Mutational analysis of an antibody Fv against a HemN C-terminal domain-containing protein

The surface covered by the antibody ran from an acidic helix, across a hydrophobic strand and its adjoining loop, to a second helix near the amino terminus. It belonged to a HemN C-terminal domain-containing protein from unclassified Candidatus Omnitrophota. All structures and binding outcomes described here were computed, and none was measured experimentally.

The target sequence was: MNPELRSRLASAANDAQTREVITFFFRDHPQGASFDGLKEMLFLHDAFEETQMTELVDQGILIFDGKRYKLAPTARQILDRDATILMDEFLRE

The starting design was: VH: EVKLVESGGGLVKPGGSLKLSCTASGITSSAQYGSWVRQIPEKRLEWVASINSKGSIDYPDSVKGRFTISRDNVRNILYLQMSSLRSEDTALYYCARWNILQYWGQGTLVTVSS VL: DIVMTQAAFSNPVTLGTSASISCRSTKSLLQEYGVYELYWYLQKPGQSPQLLIYQGPHRFSGVPDRFSSSGSGTDFTLRISRVEAEDVGVYYCAQNLEKPLTFGGGTKLEIK

Computed backbone of the complex, before any changes:
Amino acid sequence: MNPELRSRLASAANDAQTREVITFFFRDHPQGASFDGLKEMLFLHDAFEETQMTELVDQGILIFDGKRYKLAPTARQILDRDATILMDEFLRE
Amino acid sequence: EVKLVESGGGLVKPGGSLKLSCTASGITSSAQYGSWVRQIPEKRLEWVASINSKGSIDYPDSVKGRFTISRDNVRNILYLQMSSLRSEDTALYYCARWNILQYWGQGTLVTVSS
Amino acid sequence: DIVMTQAAFSNPVTLGTSASISCRSTKSLLQEYGVYELYWYLQKPGQSPQLLIYQGPHRFSGVPDRFSSSGSGTDFTLRISRVEAEDVGVYYCAQNLEKPLTFGGGTKLEIK
């Protein structure tokens, strides 16, 4: 049972950089990317650290295979049902 | 490439203590989900400890109060401090990473015998 | 605790044919979003376990598509098409729906 995953996903998506990363794996690149590849493709701020990616793995939002990150199946199912989680918080209102 | 190597196993008497270590390479130095799983001589696998990136820790009842998982995030080392060891703790102890046990080490043998 | 049950041995198979390994749980593994918290691991002789299948039918990186998992509720099957010599080992199912994480007893794949 993972009753908090939707809440964790919504909380993670409140951060603009994290939201952009999750959106990238959901819509643009479902097969995944390395951290370096992700930074190159999204032009993330220099302060964005790979620890933020491993935290998403720990929360069950991403899966890491030793080379690449991608969206976890459970997170994909949640977003398939309600992609407004990935909208800017004020736009959701 | 992710590589995990356990050490610190050995022969110990009931009531004794051991500290296991697991070194990791091919991963970032960041805090990450780490687990210990043991393999009992009859082929059973039993999860015995986990720690997430925020430091939240879980144990099954069989080892709670006797085992302590910890880590050194700078050196990428995962530890398992075992105390009050019993004969039923005899097993090959694996470290594993991440939350779905994607990668496992080779294991270190702990034998608890009189 | 959720108990995972497997037979200790599969029916022996001829190289190049299909094998099936069954796993049963004492509680439905269906996670709220249509995902099963079912996992399969292979332990080849003399090696540590390796992840094959996660969260239902999903193959981990590098796992050939001849491995597939099916089933629902409490009954699950790992199918291996075109069995190869390198597939020999013990297959464990596991659940991560609830703590403690639990494994089946393992099923040894035998080749005739």

Numbering is sequential along each chain, with binder residues marked heavy or light and unmarked residues belonging to the target. Each variant was made from, and compared with, the best design so far, termed the reference.

Heavy Gly26Ser/Ser53Arg replaced a glycine that grazed Gly66 and a serine hydrogen-bonded to Glu55 and Asp58. These mutations were predicted to weaken binding greatly. No reliable pose emerged. Arginine may have been too bulky despite its complementary charge, although the glycine could also have mattered.

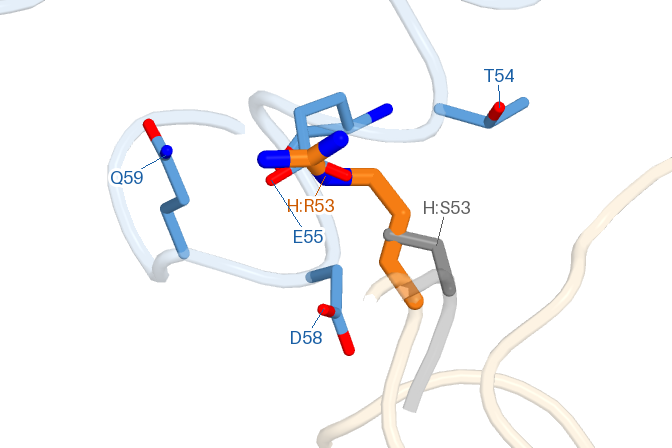
Heavy Ser53Arg, overlaid on the reference pose, with the old side chain gray, the new one orange, and target residues including Glu55 and Asp58 blue. The close-ups each come from a single predicted structure, whose polar contacts are dashed; the text counts only contacts that most of the models share.

Heavy Asn52Ser/Gln102Thr with light Gln31Pro altered, respectively, a marginal contact with Asp58, a hydrogen bond to the Phe64 backbone, and packing against Met1 and Asn2. In predicted binding, this was a step backward from the reference. The binder's placement was uncertain; threonine perhaps could not reach the backbone, or proline distorted CDR-L1.

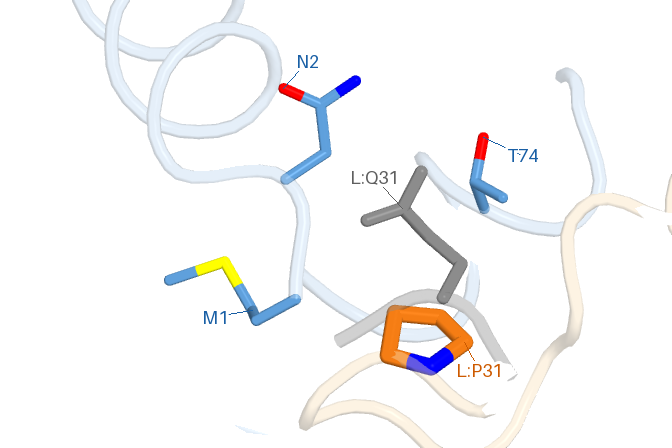
Light Gln31Pro beside target Met1, Asn2 and Thr74.

Heavy Tyr33Asn with light Tyr33Gly/Phe60Met exchanged aromatic residues lying against Asp58, against Gln77 and Ile78, and against Asp65, respectively. For this variant, the computed affinity declined. Its contacts could not be assigned, but the loss of broad packing surfaces was a plausible cause.

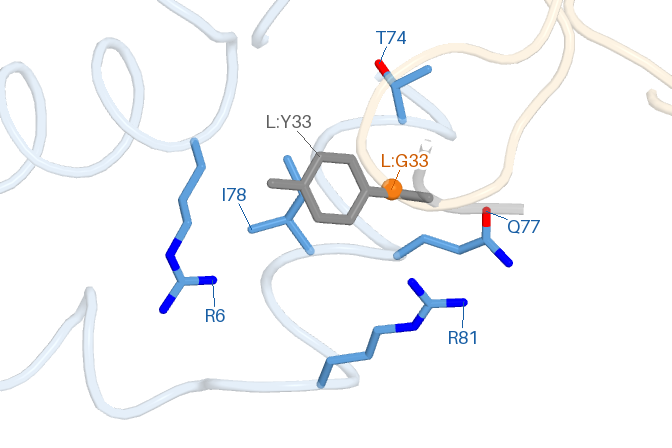
Light Tyr33Gly beside target Gln77, Ile78 and Arg81.

Heavy Gln102Trp with light Gln31Asn/Leu97Asn changed the glutamine bonded to the Phe64 backbone and light-chain residues resting on Met1. The variant was expected to bind far more weakly than the reference. Without a dependable pose, crowding by tryptophan and lost hydrophobic contact with Met1 remained conjectures.

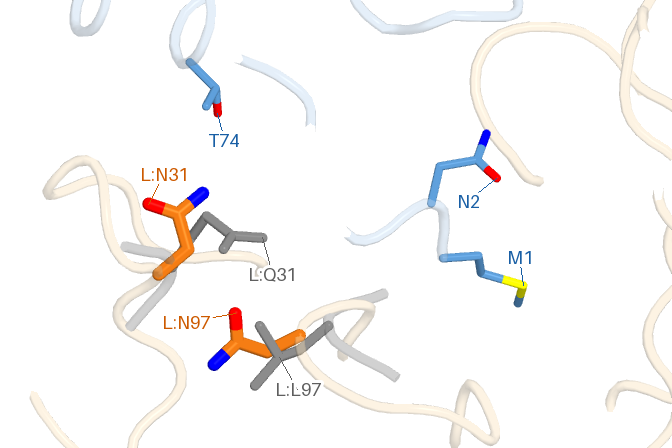
Light Gln31Asn/Leu97Asn beside target Met1, Asn2 and Thr74.

Heavy Ser53Thr with light Gln31Asn/Glu32Asp involved the serine bonded to Glu55 and Asp58, the glutamine against Met1 and Asn2, and a glutamate without a stable partner. Together they weakened modelled binding. No trustworthy complex was obtained to explain the cost of such conservative changes.

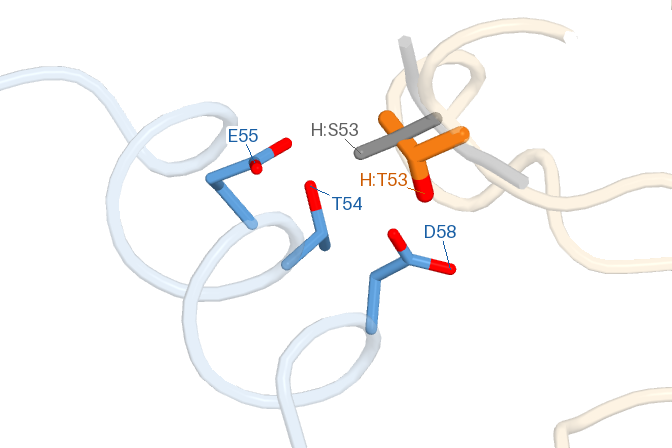
Heavy Ser53Thr beside target Thr54, Glu55 and Asp58.

Heavy Gln102Phe with light Gln31Thr again replaced the glutamines at the Phe64 backbone and the target's amino terminus. In predicted binding, the pair was a setback. The pose was unresolved, but phenylalanine cannot supply a side-chain hydrogen bond, which may have contributed.

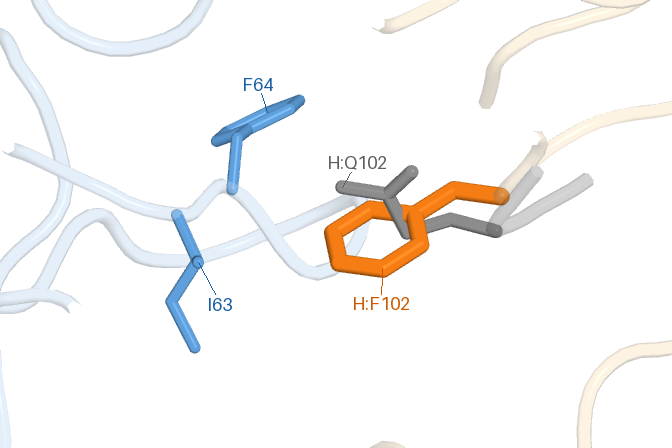
Heavy Gln102Phe beside target Ile63 and Phe64.

Heavy Tyr103Phe with light Gln31Asn changed a tyrosine that covered Asp65 and Gly66 and bonded to the Asp65 backbone, and shortened the glutamine against Met1 and Asn2. The predicted affinity improved, and this variant became the reference. Phenylalanine kept the packing without the hydrogen bond, while asparagine stayed against Asn2 and bonded to Thr74. Light Tyr33 gained contact with Thr74 and a bond to the Asn2 backbone, although heavy Lys54 lost its packing against Glu55. The shorter amide may have seated CDR-L1 better, but it had also appeared in two unfavorable variants, and neither mutation was tested alone.

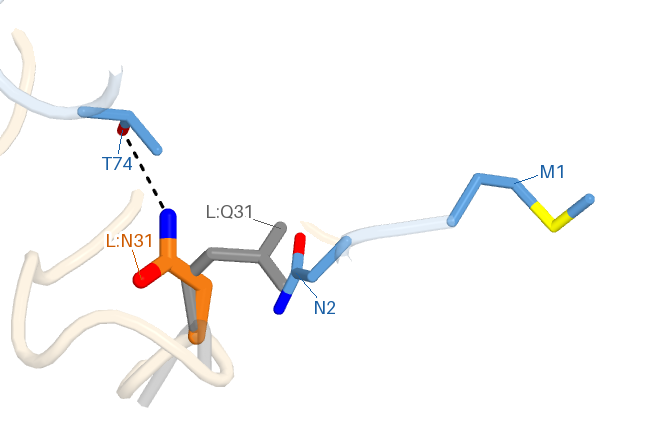
Light Gln31Asn beside target Met1, Asn2 and Thr74.

Heavy Phe103Tyr with light Tyr54Met restored the hydroxyl near Asp65 and Gly66 and replaced a framework ring lying on Ile63 and Pro73. The variant was expected to bind much more weakly than the reference. It could not be placed reliably. Because the starting design had accommodated heavy Tyr103, the methionine was the likelier cause.

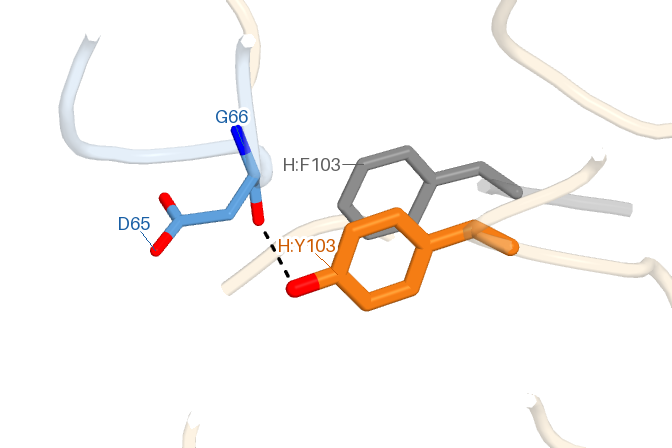
Heavy Phe103Tyr beside target Asp65 and Gly66.

Heavy Gln102Tyr with light Tyr33Gln/Gly34Lys altered the glutamine bonded to Phe64, a tyrosine touching Asn2, Thr74, Ile78 and Arg81, and a glycine without lasting contacts. These mutations sharply weakened predicted binding. The geometry was left uncertain, and any of them could have been responsible.

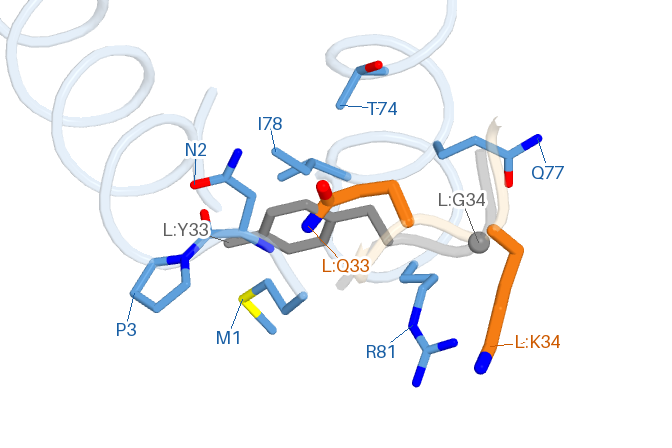
Light Tyr33Gln/Gly34Lys beside target Asn2, Thr74, Ile78 and Arg81.

Heavy Lys54Asn with light Tyr33Gln changed a lysine that only brushed Glu55 and Gln59, along with the same tyrosine. In modelled binding this was neither a gain nor a loss, and the reference was retained. Asparagine found no steady partner, and glutamine still lay against Thr74 and Ile78. Heavy Ser53 lost its bonds to Asp58, and light Glu32 its contact with Asn2. The ring thus seemed dispensable, implicating the other mutations in the preceding variant.

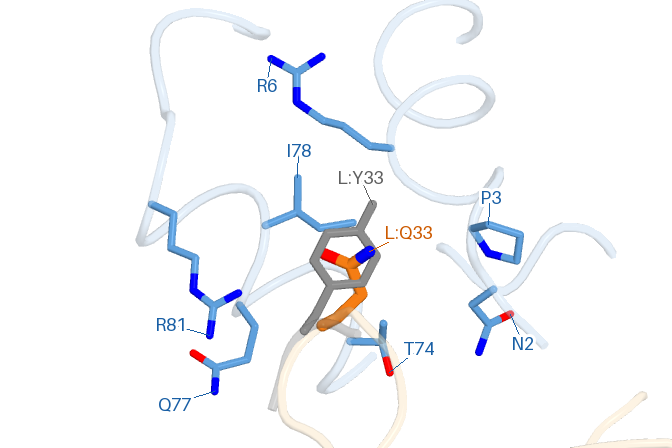
Light Tyr33Gln beside target Asn2, Thr74, Ile78 and Arg81.

Light Tyr54Ile/Gln55Gly replaced neighbors that both touched Pro73, the tyrosine also reaching Ile63. The computed affinity fell steeply. No convincing pose resulted, but the smaller residues probably covered this nonpolar patch less well.

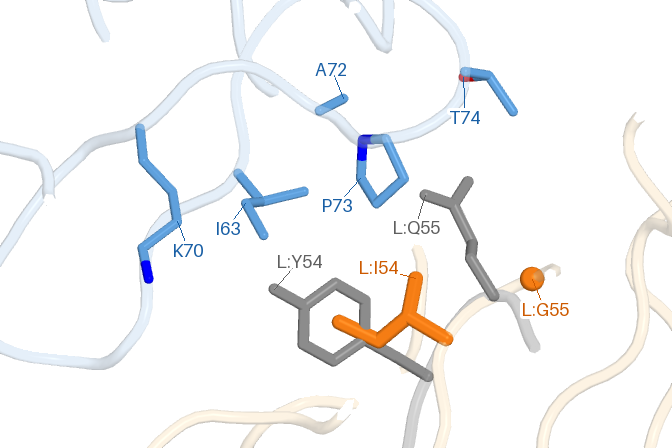
Light Tyr54Ile/Gln55Gly beside target Ile63 and Pro73.

Heavy Tyr33Leu/Ile100Leu with light Arg59Gln changed a tyrosine against Asp58, an isoleucine against Ile63, and an arginine with no persistent contact. This variant was expected to bind far more strongly than the reference, and replaced it. Both leucines preserved the earlier contacts, including a backbone hydrogen bond from heavy position 33 to Asp58, while the glutamine remained unengaged. Heavy Ile27 now settled against Glu50, Thr54 and Phe64, although bonds from heavy Ser53 to Asp58 and from light Tyr33 to Asn2 disappeared. Closer nonpolar packing of CDR-H1 may have outweighed those losses, but no single mutation could be credited.

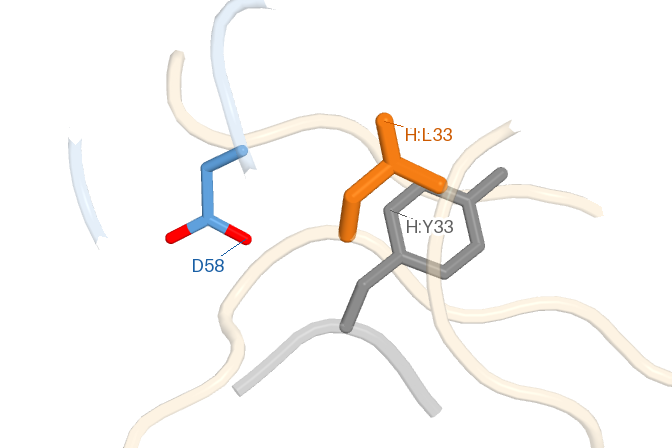
Heavy Tyr33Leu beside target Asp58.

Heavy Ile27His/Leu100Thr placed polar residues at the isoleucine against Glu50, Thr54 and Phe64 and the leucine against Ile63. The mutations greatly weakened predicted binding. Histidine bonded to Glu50 and kept Phe64 but left Thr54, and threonine scarcely reached Ile63. Light Gln55 gained a bond to Thr74, while heavy Gln32 lost its backbone bond to Asp58. New hydrogen bonds apparently could not compensate for reduced hydrophobic packing.

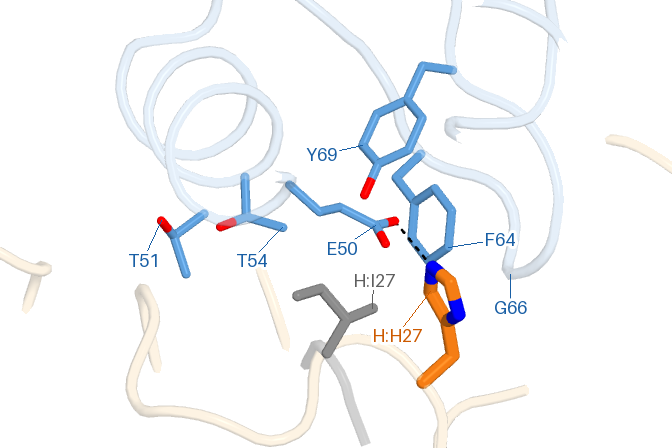
Heavy Ile27His beside target Glu50, Thr54 and Phe64.

Heavy Phe103His with light Val35Tyr/His58Met altered the ring spanning Phe64 to Gly66, a valine against Pro73 and Gln77, and a histidine against Pro73. In predicted binding, this was a large step backward. The interface could not be defined; a more polar ring at the loop or excess bulk near Pro73 might have been responsible.

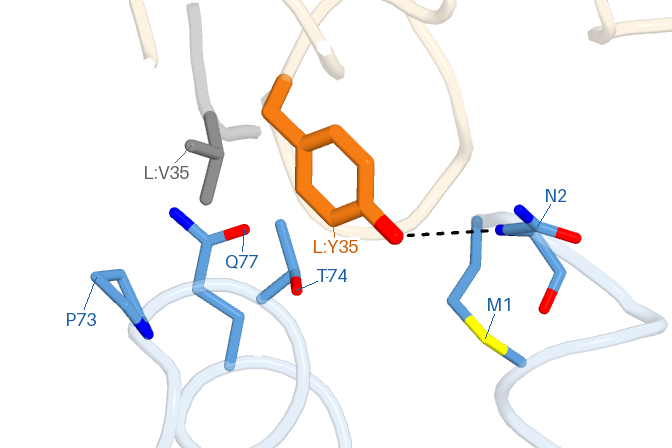
Light Val35Tyr beside target Pro73, Thr74 and Gln77.

Heavy Ile27Lys with light Asn31Thr replaced the isoleucine against Glu50, Thr54 and Phe64 and the asparagine bonded to Thr74. The modelled affinity dropped sharply. Lysine merely grazed Phe64, as threonine did Met1. Hydrogen bonds along the acidic helix rearranged, with heavy Ser30 losing its bond to Thr54 and heavy Trp98 its bond to Asp58, while heavy Ser53 regained one to Asp58. Lost nonpolar packing and the missing Thr74 bond could both have contributed.

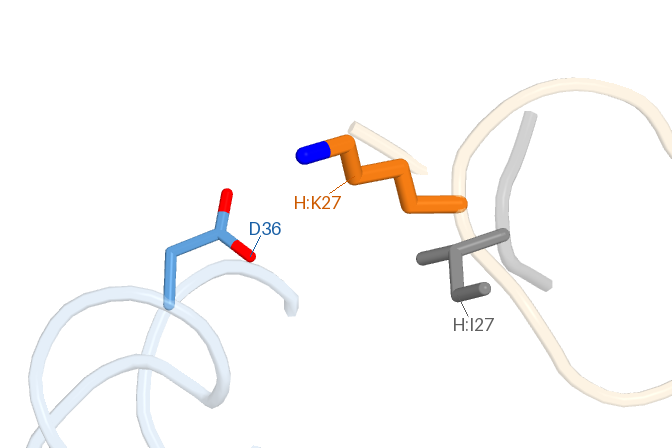
Heavy Ile27Lys, with the reference overlaid on the variant's pose and target Asp36 drawn.

Heavy Phe103Asn with light Phe60Tyr changed rings that both lay against Asp65, the former also covering Phe64 and Gly66. Binding was expected to be far weaker than in the reference. No secure pose was found, but asparagine presumably offered too little surface, and the added hydroxyl may have fitted poorly.

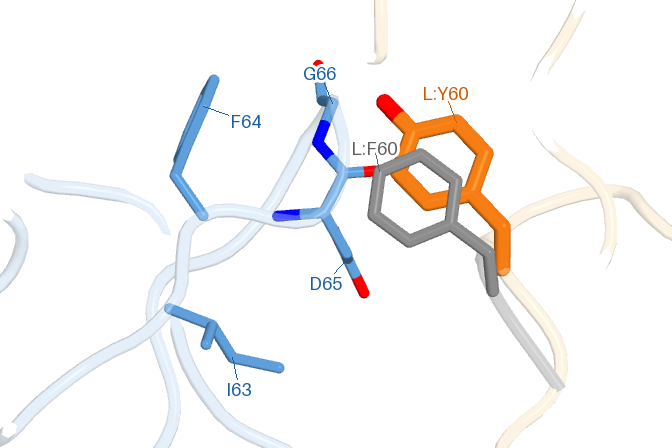
Light Phe60Tyr beside target Phe64, Asp65 and Gly66.

Light Glu32Arg/Tyr33Phe/Tyr54Lys changed adjacent residues whose backbones bonded to Arg81, the second also touching Thr74 and Ile78, and the tyrosine on Ile63 and Pro73. Together they severely weakened computed binding. The placement was unreliable, although repulsion from Arg81 and a charge on the nonpolar patch were both plausible causes.

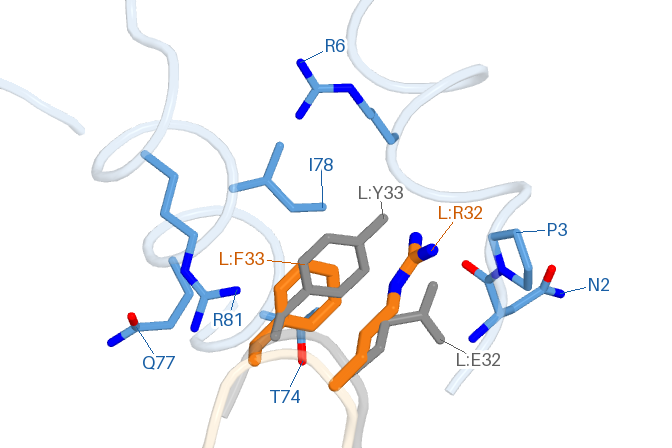
Light Glu32Arg/Tyr33Phe, overlaid on the reference pose, beside target Thr74, Ile78 and Arg81.

Heavy Phe103Leu with light Glu37Tyr replaced the ring over Phe64, Asp65 and Gly66 and a glutamate in marginal contact with Thr74. In predicted binding, this was a major setback. The new contacts were indeterminate; leucine may have lacked the flat face suited to the loop, or tyrosine may have crowded the interface.

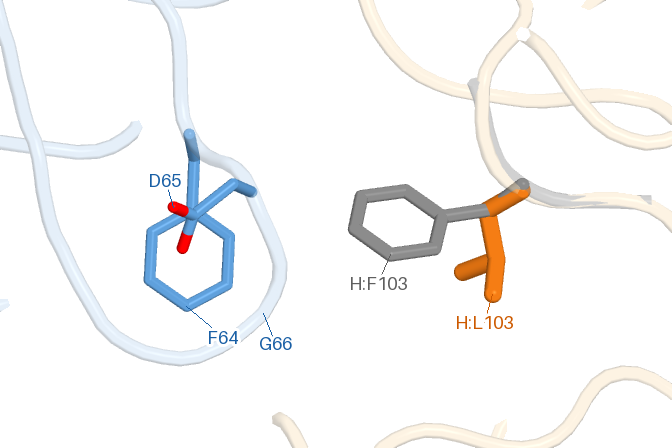
Heavy Phe103Leu, overlaid on the reference pose, beside target Phe64, Asp65 and Gly66.

The best design overall carried heavy Tyr33Leu/Ile100Leu/Tyr103Phe and light Gln31Asn/Arg59Gln. Its interface was modelled with confidence, and it was predicted to bind far better than the starting design.

Its sequence was: VH: EVKLVESGGGLVKPGGSLKLSCTASGITSSAQLGSWVRQIPEKRLEWVASINSKGSIDYPDSVKGRFTISRDNVRNILYLQMSSLRSEDTALYYCARWNLLQFWGQGTLVTVSS VL: DIVMTQAAFSNPVTLGTSASISCRSTKSLLNEYGVYELYWYLQKPGQSPQLLIYQGPHQFSGVPDRFSSSGSGTDFTLRISRVEAEDVGVYYCAQNLEKPLTFGGGTKLEIK

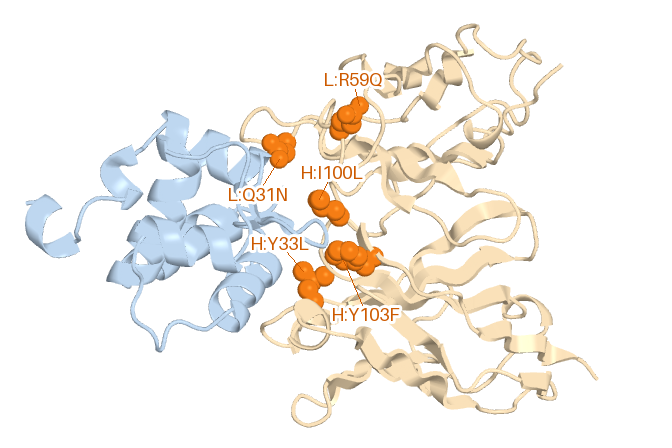
The whole final complex, with the target pale blue, the binder pale orange and the side chains differing from the start as orange spheres.

The predictions favored nonpolar coverage of the strand and its surroundings: aliphatic residues at heavy 27 and 100 against Phe64 and Ile63, phenylalanine at heavy 103 and light 60 beside Asp65, and light Tyr54 over Ile63 and Pro73. At the acidic helix they favored heavy Leu33 and Trp98 against Asp58, although the tryptophan was never varied. The preferred polar anchors were amides, heavy Gln102 to the Phe64 backbone and light Asn31 to Thr74, whereas heavy 54 and light 33 tolerated a joint change to amides.

The predictions disfavored variants that made heavy 27, 100 or 103 polar, replaced heavy Ser53, heavy Gln102 or light Tyr54, or added bulk or positive charge to CDR-L1. Because every variant combined mutations, these preferences remained inferences for any single position.